# Designing a nanobody against a bacterial ribosome-associated protein

The target is a bacterial ribosome-associated protein, or possibly one domain of it: MTNRDDHAATTSDAPAHAESLPLRDDMIRLGQALKLAALVDDGAMAREVIEAGEVTVNGQVRTQRGAQLRDGDVVEFAGEAFVVAASRA

The starting binder is a 117-residue nanobody: EVQLVESGGGLVQPGGSLTLSCAASGFTVSSQTMAWYRQAPGKKRELVAFITRRGFTKYMDSVKGRFTISRDNAKNSVYLQMNSLRAEDTAVYYCAASFPGRPGASWGQGTLVTVSS

Predicted starting complex, target first:
Amino acid sequence: MTNRDDHAATTSDAPAHAESLPLRDDMIRLGQALKLAALVDDGAMAREVIEAGEVTVNGQVRTQRGAQLRDGDVVEFAGEAFVVAASRA
Amino acid sequence: EVQLVESGGGLVQPGGSLTLSCAASGFTVSSQTMAWYRQAPGKKRELVAFITRRGFTKYMDSVKGRFTISRDNAKNSVYLQMNSLRAEDTAVYYCAASFPGRPGASWGQGTLVTVSS
């Protein structure tokens, strides 16, 4: 899980541990995932940061709060990251 | 080029106050979420606070009521006012910015805050 930063530039990539976000179901919507991960306090904050293009899923910007996330999806926001962990086998 | 330069760290006694500054260049601080992180010796880096484009703020529970994040658009800077400091606040503090269309965040070099008698 831990990545080493080997950049030599003046700006460093944020070191992040991608913690699991366990789900009861096989899917969660992006806005709810940010709330469940405690990265935002409520739906209004989730909508703002998502619609502003500040959130990525698997390295790609997603601007819809209702974007569906499934097992293995990696979400990044504000230098934090988590990986969706569905309970399906 | 994007740069973030933190300053204002130092040695302070418990119960004291300190203001950290983050001067930004290459972008406007009001155009995205700006954050403060900290990393204490032997611990993982943790998010301390952020402020969104519209001014929503979020704080980790242990600093609520003691720390305030703000920004000054005229100086293109972000601040962390730290009051009622405790020994457990000792850490290197980093300013961070997330940019639309870019994974990860841009970071400053950090400024050390030591809270000790």

The site on the target includes an acidic loop (A38 to D42), a helix carrying M45, E48 and A52, the nearby E54, and the stretch from F77 to E80. Numbering runs sequentially along each chain and follows no antibody scheme. All structures and outcomes here are computed predictions, not laboratory measurements. Each trial mutates the current lead, the best binder so far.

## Trial 1

Problem: Is the R102L variant predicted to outperform the starting design at binding?

Solution: No, they perform alike, and the lead is unchanged. R102 in CDR3 only grazes target T56, and leucine finds no lasting partner. Binder T52 also stops packing against target E48. The charge at 102 seems to contribute little.

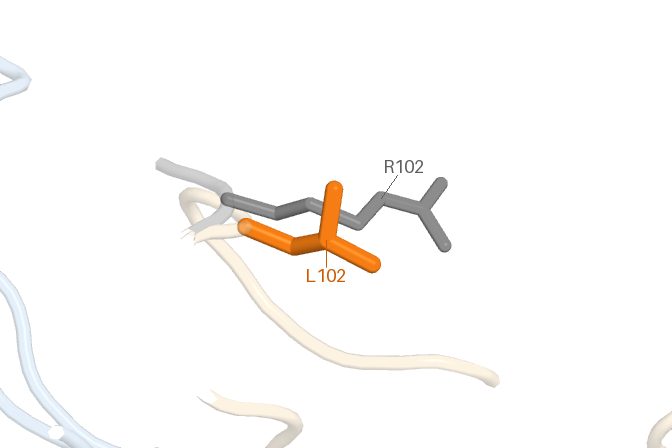
R102L, with no target residue near enough to draw, in the close-up colours of gray for the old side chain, orange for the new and blue for the target. In every panel, a dashed line is a polar contact in that particular model; the text follows the consensus of the predictions, so the two can differ.

## Trial 2

Problem: Should I worry about what K58R, S98K and A105P together do to binding?

Solution: Yes, binding is predicted to worsen greatly. In the lead, framework K58 lies against target L39, V40 and D41 and forms a salt bridge with D41. In CDR3, S98 hydrogen-bonds to the target A78 backbone and A105 brushes target G79. The variant cannot be placed reliably, so no single mutation can be blamed.

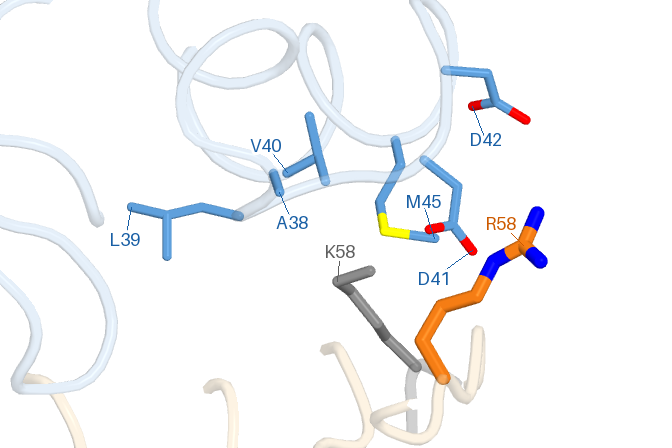
K58R, laid onto the earlier pose, beside target A38 to D42 and M45.

## Trial 3

Problem: Which way does predicted affinity move with T33N, F50Y and R54K?

Solution: Downward. In the lead, T33 in CDR1 hydrogen-bonds to target E54 and touches target F77. In CDR2, F50 rests on the target's hydrophobic L39, M45 and F77, while the R54 backbone bonds to target E48. The variant's pose is too uncertain to show which contacts suffer.

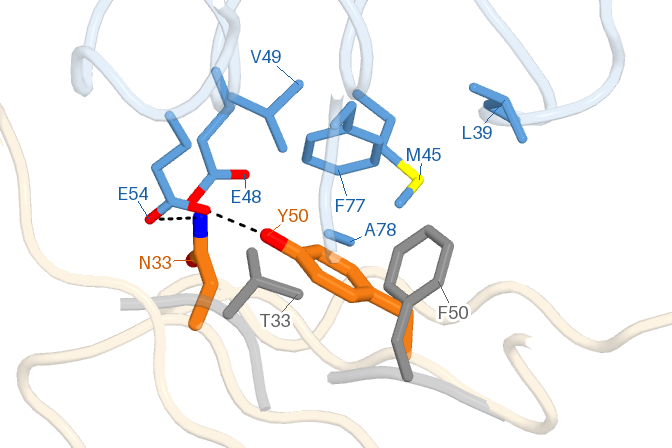
F50Y and T33N among target L39, M45, E48, V49, E54, F77 and A78.

## Trial 4

Problem: Say we build in T33N, T52N and S106N. Gain, loss or no real change?

Solution: A large predicted loss, with no dependable pose. T33 and CDR2's T52 hydrogen-bond to target E54 and E48 respectively, whereas S106 in CDR3 has no stable contact. Asparagine may not reproduce the threonines' bonding geometry, but the three effects cannot be separated.

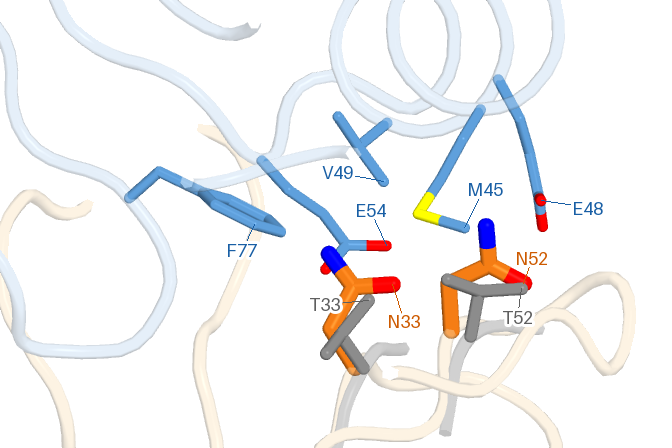
T33N and T52N, laid onto the earlier pose, near target M45, E48, V49, E54 and F77.

## Trial 5

Problem: Does a variant with T33N, R54L and K58S outperform the current lead?

Solution: No, it is predicted to underperform badly. The original residues engage target E54, E48 and D41 respectively, and the variant has no trustworthy placement. Serine cannot form the lysine's salt bridge, which is one possible cause among several.

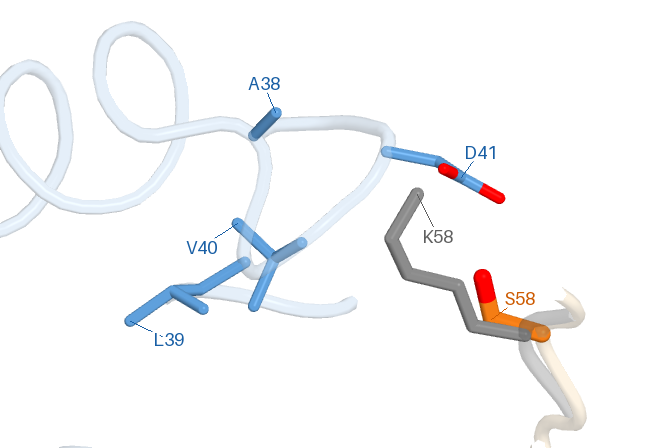
K58S, laid onto the earlier pose, facing target A38 to D41.

## Trial 6

Problem: Is F50Y on its own a reason to worry about binding?

Solution: No, it seems to leave predicted binding alone, and the lead stays. Tyrosine keeps contact with target F77, trades packing on target L39 and M45 for A78, and hydrogen-bonds to the L39 backbone. Binder R54 gains a salt bridge to target E48, while T52 and R53 lose their hydrogen bonds to it. These changes may cancel out.

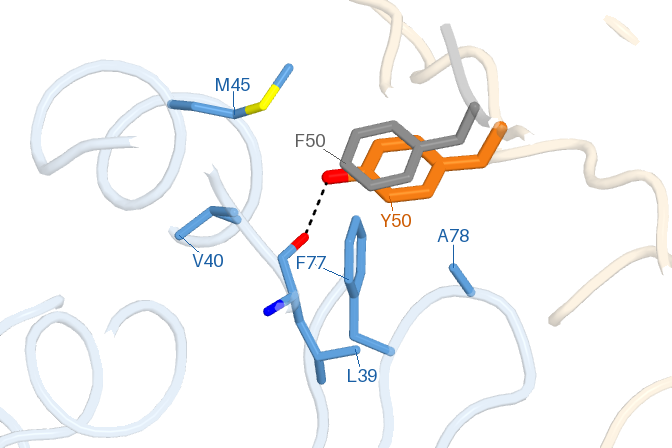
F50Y with target L39, V40, M45, F77 and A78.

## Trial 7

Problem: Where does K58L take the modelled affinity?

Solution: Sharply downward, and no reliable pose remains. Leucine offers a hydrocarbon surface but no charge to pair with target D41. This single mutation suggests that the lysine's salt bridge helps anchor the binder.

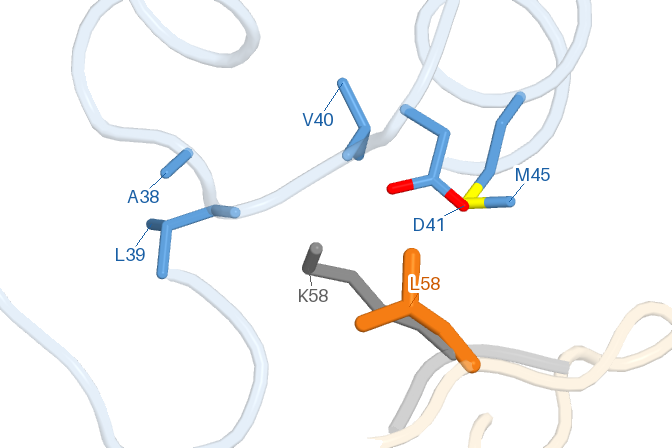
K58L, laid onto the earlier pose, beside target A38 to D41 and M45.

## Trial 8

Problem: Suppose we introduce F56R. Gain, loss or no real change in binding?

Solution: A predicted gain, and this becomes the current lead. F56 in CDR2 lies against target A44, M45 and E48. Arginine keeps the M45 contact and adds a salt bridge to target D42, so a long, positive side chain appears to suit this acidic rim. Elsewhere, binder G101 gains a backbone bond with target G53, while Y37 loses a hydrogen bond to target E80 and R53 leaves target A52.

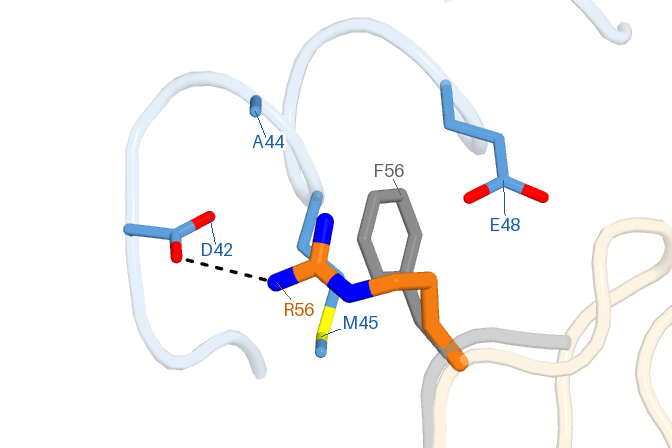
F56R with target D42, A44, M45 and E48.

## Trial 9

Problem: Does the K58N variant outperform the current lead?

Solution: No, its predicted binding is far weaker and its placement uncertain. Asparagine is polar but short and neutral. Polarity alone apparently cannot replace lysine's reach along target L39 and V40 and its charge beside target D41.

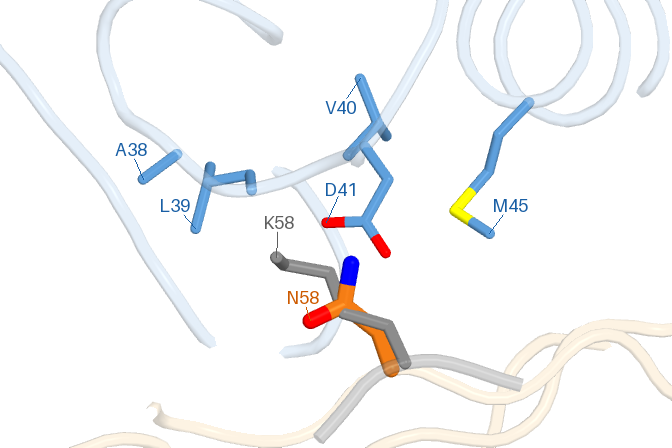
K58N near target A38 to D41 and M45.

## Trial 10

Problem: Should I be concerned about binding with R54K?

Solution: No, predicted binding holds steady, and the lead is retained. Lysine, like arginine, leans on target E48 and bonds to it through the backbone, which may explain the tolerance. Binder Y37 regains its bond to target E80 and R53 its contact with target A52, without a net benefit.

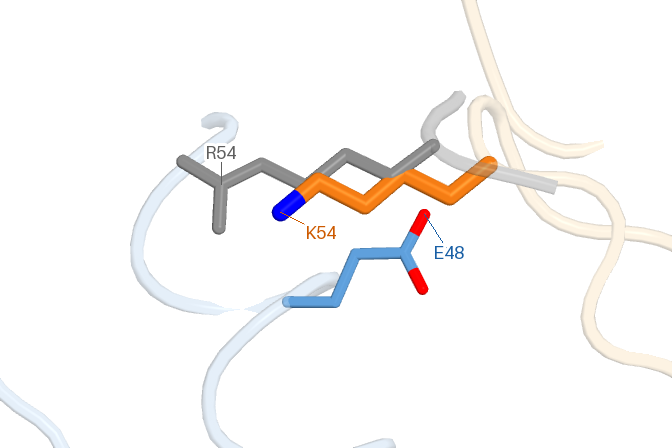
R54K beside target E48.

## Trial 11

Problem: In which direction does computed affinity move with K58R?

Solution: Downward. Arginine keeps the packing on target L39, V40 and D41, keeps the salt bridge and adds a hydrogen bond to the target A38 backbone. Binder G101 loses its bond with target G53, but the contacts do not clearly explain the decline. Positive charge alone seems insufficient at 58.

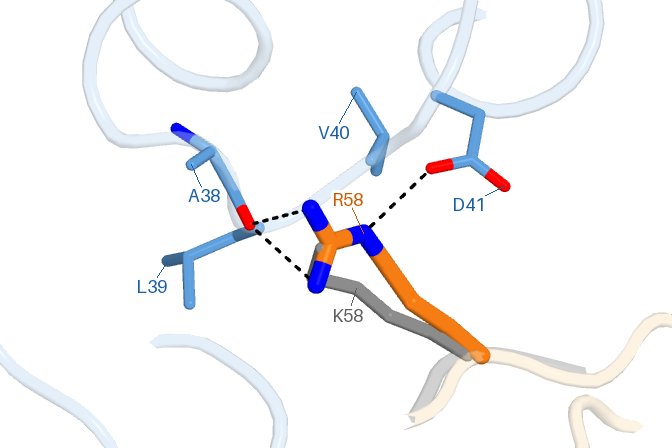
K58R, with the old binder laid onto the new pose, facing target A38 to D41.

## Trial 12

Problem: Say we make R54L alone. Gain, loss or no real change?

Solution: A predicted gain, so R54L joins F56R in the current lead. Leucine preserves both the backbone bond and the packing with target E48, while binder R56 loses its salt bridge to target D42. The contacts do not account for the improvement, though position 54 evidently needs no positive charge.

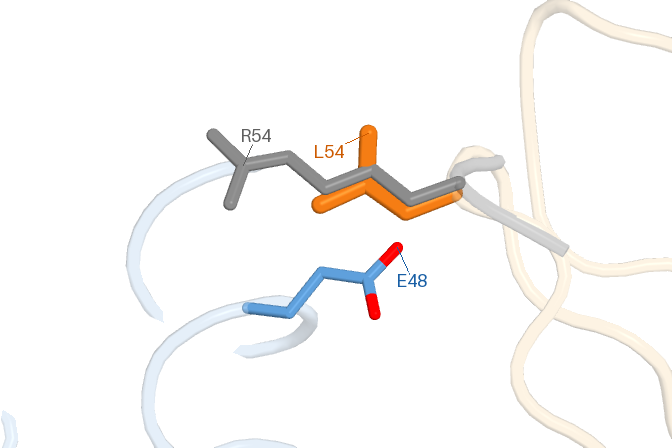
R54L beside target E48.

## Trial 13

Problem: Is the A105P variant expected to bind better than the current lead?

Solution: No, they perform alike, and A105 stays. Proline turns a glancing contact with target G79 into packing, and binder Y37 regains a bond to target E80. Possibly offsetting this, binder L47, G101 and P103 lose contacts with target E80, G53 and T56 respectively.

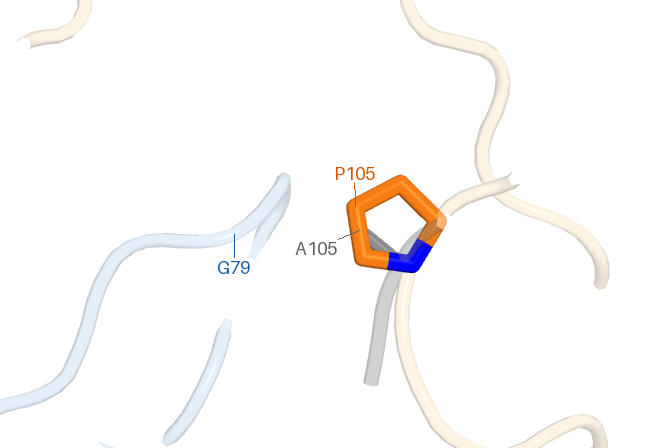
A105P next to target G79.

## Trial 14

Problem: Is there cause to worry about binding with P103Y?

Solution: Yes, it is predicted to worsen. P103 in CDR3 rests on target T56, whereas tyrosine reaches target A14, P15, G59, V74 and E76. The pose shifts, and among other rearrangements binder T33 trades target F77 for A78 and Y37 stops packing on A78. The bulky ring may win its contacts at the expense of the overall fit.

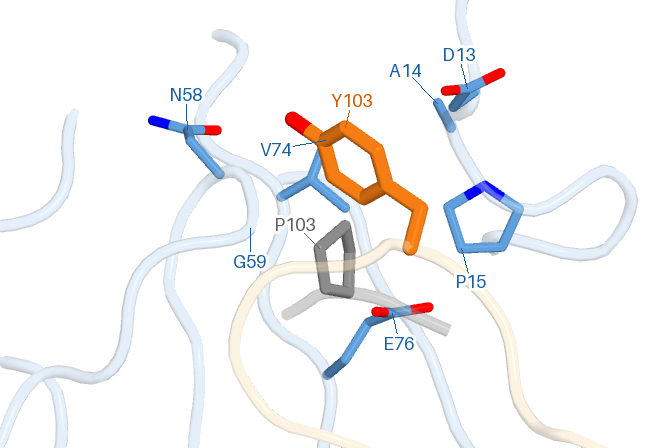
P103Y, with the old binder laid onto the new pose, near target residues including A14, P15, G59, V74 and E76.

## Trial 15

Problem: Which way do Q32P, F50V and S98V together move predicted affinity?

Solution: Upward, and all three enter the current lead. Q32 in CDR1 skims target E54, while proline has no steady partner. V50 gives up the ring's contacts with target L39, M45 and F77, and V98 gives up a hydrogen bond that S98 by now makes to target E54. Both valines settle against target A78.

The pose shifts, bringing binder T33 onto target A78 and T52 onto target V49, although T33 loses its backbone bond to target E54. A compact nonpolar cluster around A78 could explain the gain, but no mutation can be credited individually.

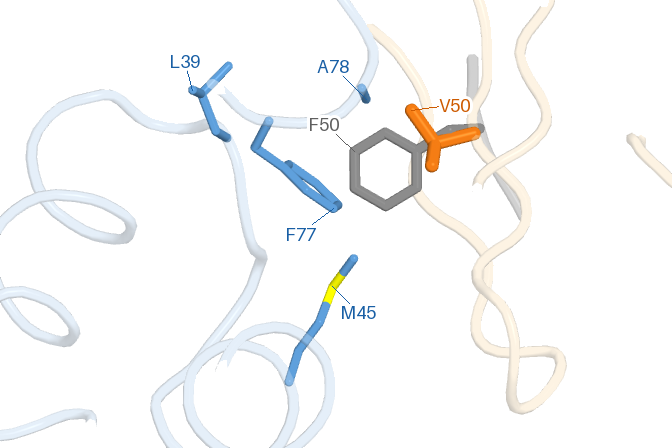
F50V with target L39, M45, F77 and A78.

## Trial 16

Problem: Suppose we add R53N. Gain, loss or no real change?

Solution: A large predicted loss. R53 in CDR2 hydrogen-bonds to the target A52 backbone, lies along target E54 and bonds to it through its own backbone. Asparagine makes only a backbone bond to target E48. The binder shifts, with V50 and T52 meeting target M45 and Y37 losing contacts with target G79 and E80. Arginine's reach probably helps hold the lead's pose.

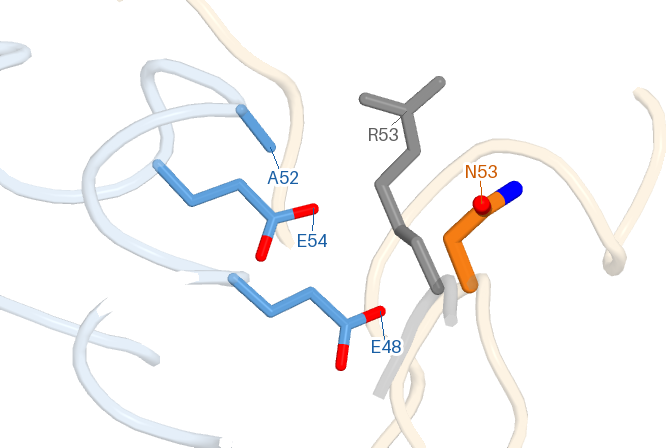
R53N near target E48, A52 and E54.

## The best design and what the target wants

The best design comes from trial 15. It carries Q32P, F50V, R54L, F56R and S98V, has a confidently modelled interface, and is predicted to bind far better than the start.

Its sequence is: EVQLVESGGGLVQPGGSLTLSCAASGFTVSSPTMAWYRQAPGKKRELVAVITRLGRTKYMDSVKGRFTISRDNAKNSVYLQMNSLRAEDTAVYYCAAVFPGRPGASWGQGTLVTVSS

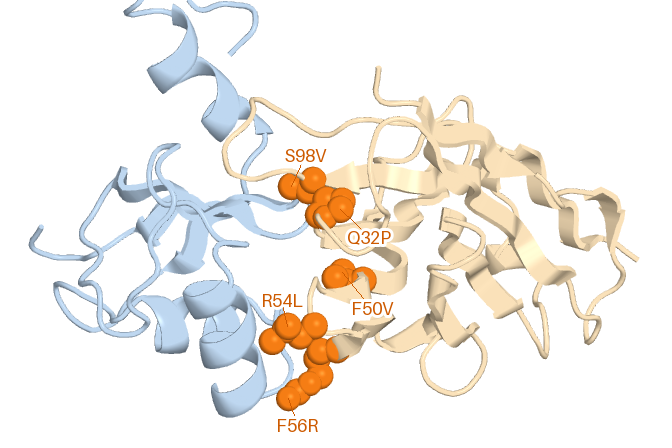
The final complex, with the target pale blue, the binder pale orange and the side chains that differ from the start as orange spheres.

The predictions favor long, positive side chains facing the target's acidic loop and helix. Binder K58 pairs with target D41, and R56 bridges target D42 and E48 in the final model, with both packing on target M45. Binder R53 holds target A52 and E54. Charge is not needed everywhere, since leucine fares better than arginine at binder position 54.

Around target A78, the favored design uses the compact side chains of T33, V50 and V98, though the valines are supported only as a set with P32. T33 also hydrogen-bonds to target E54. Framework Y37, never mutated here, bonds along target A78 to E80.

The predictions argue against replacing binder K58, even with arginine, against asparagine at 53 and against tyrosine at 103. T33N also deserves caution, because every combination containing it fares worse, although it is never tested alone. Extra contacts do not by themselves mean better predicted binding.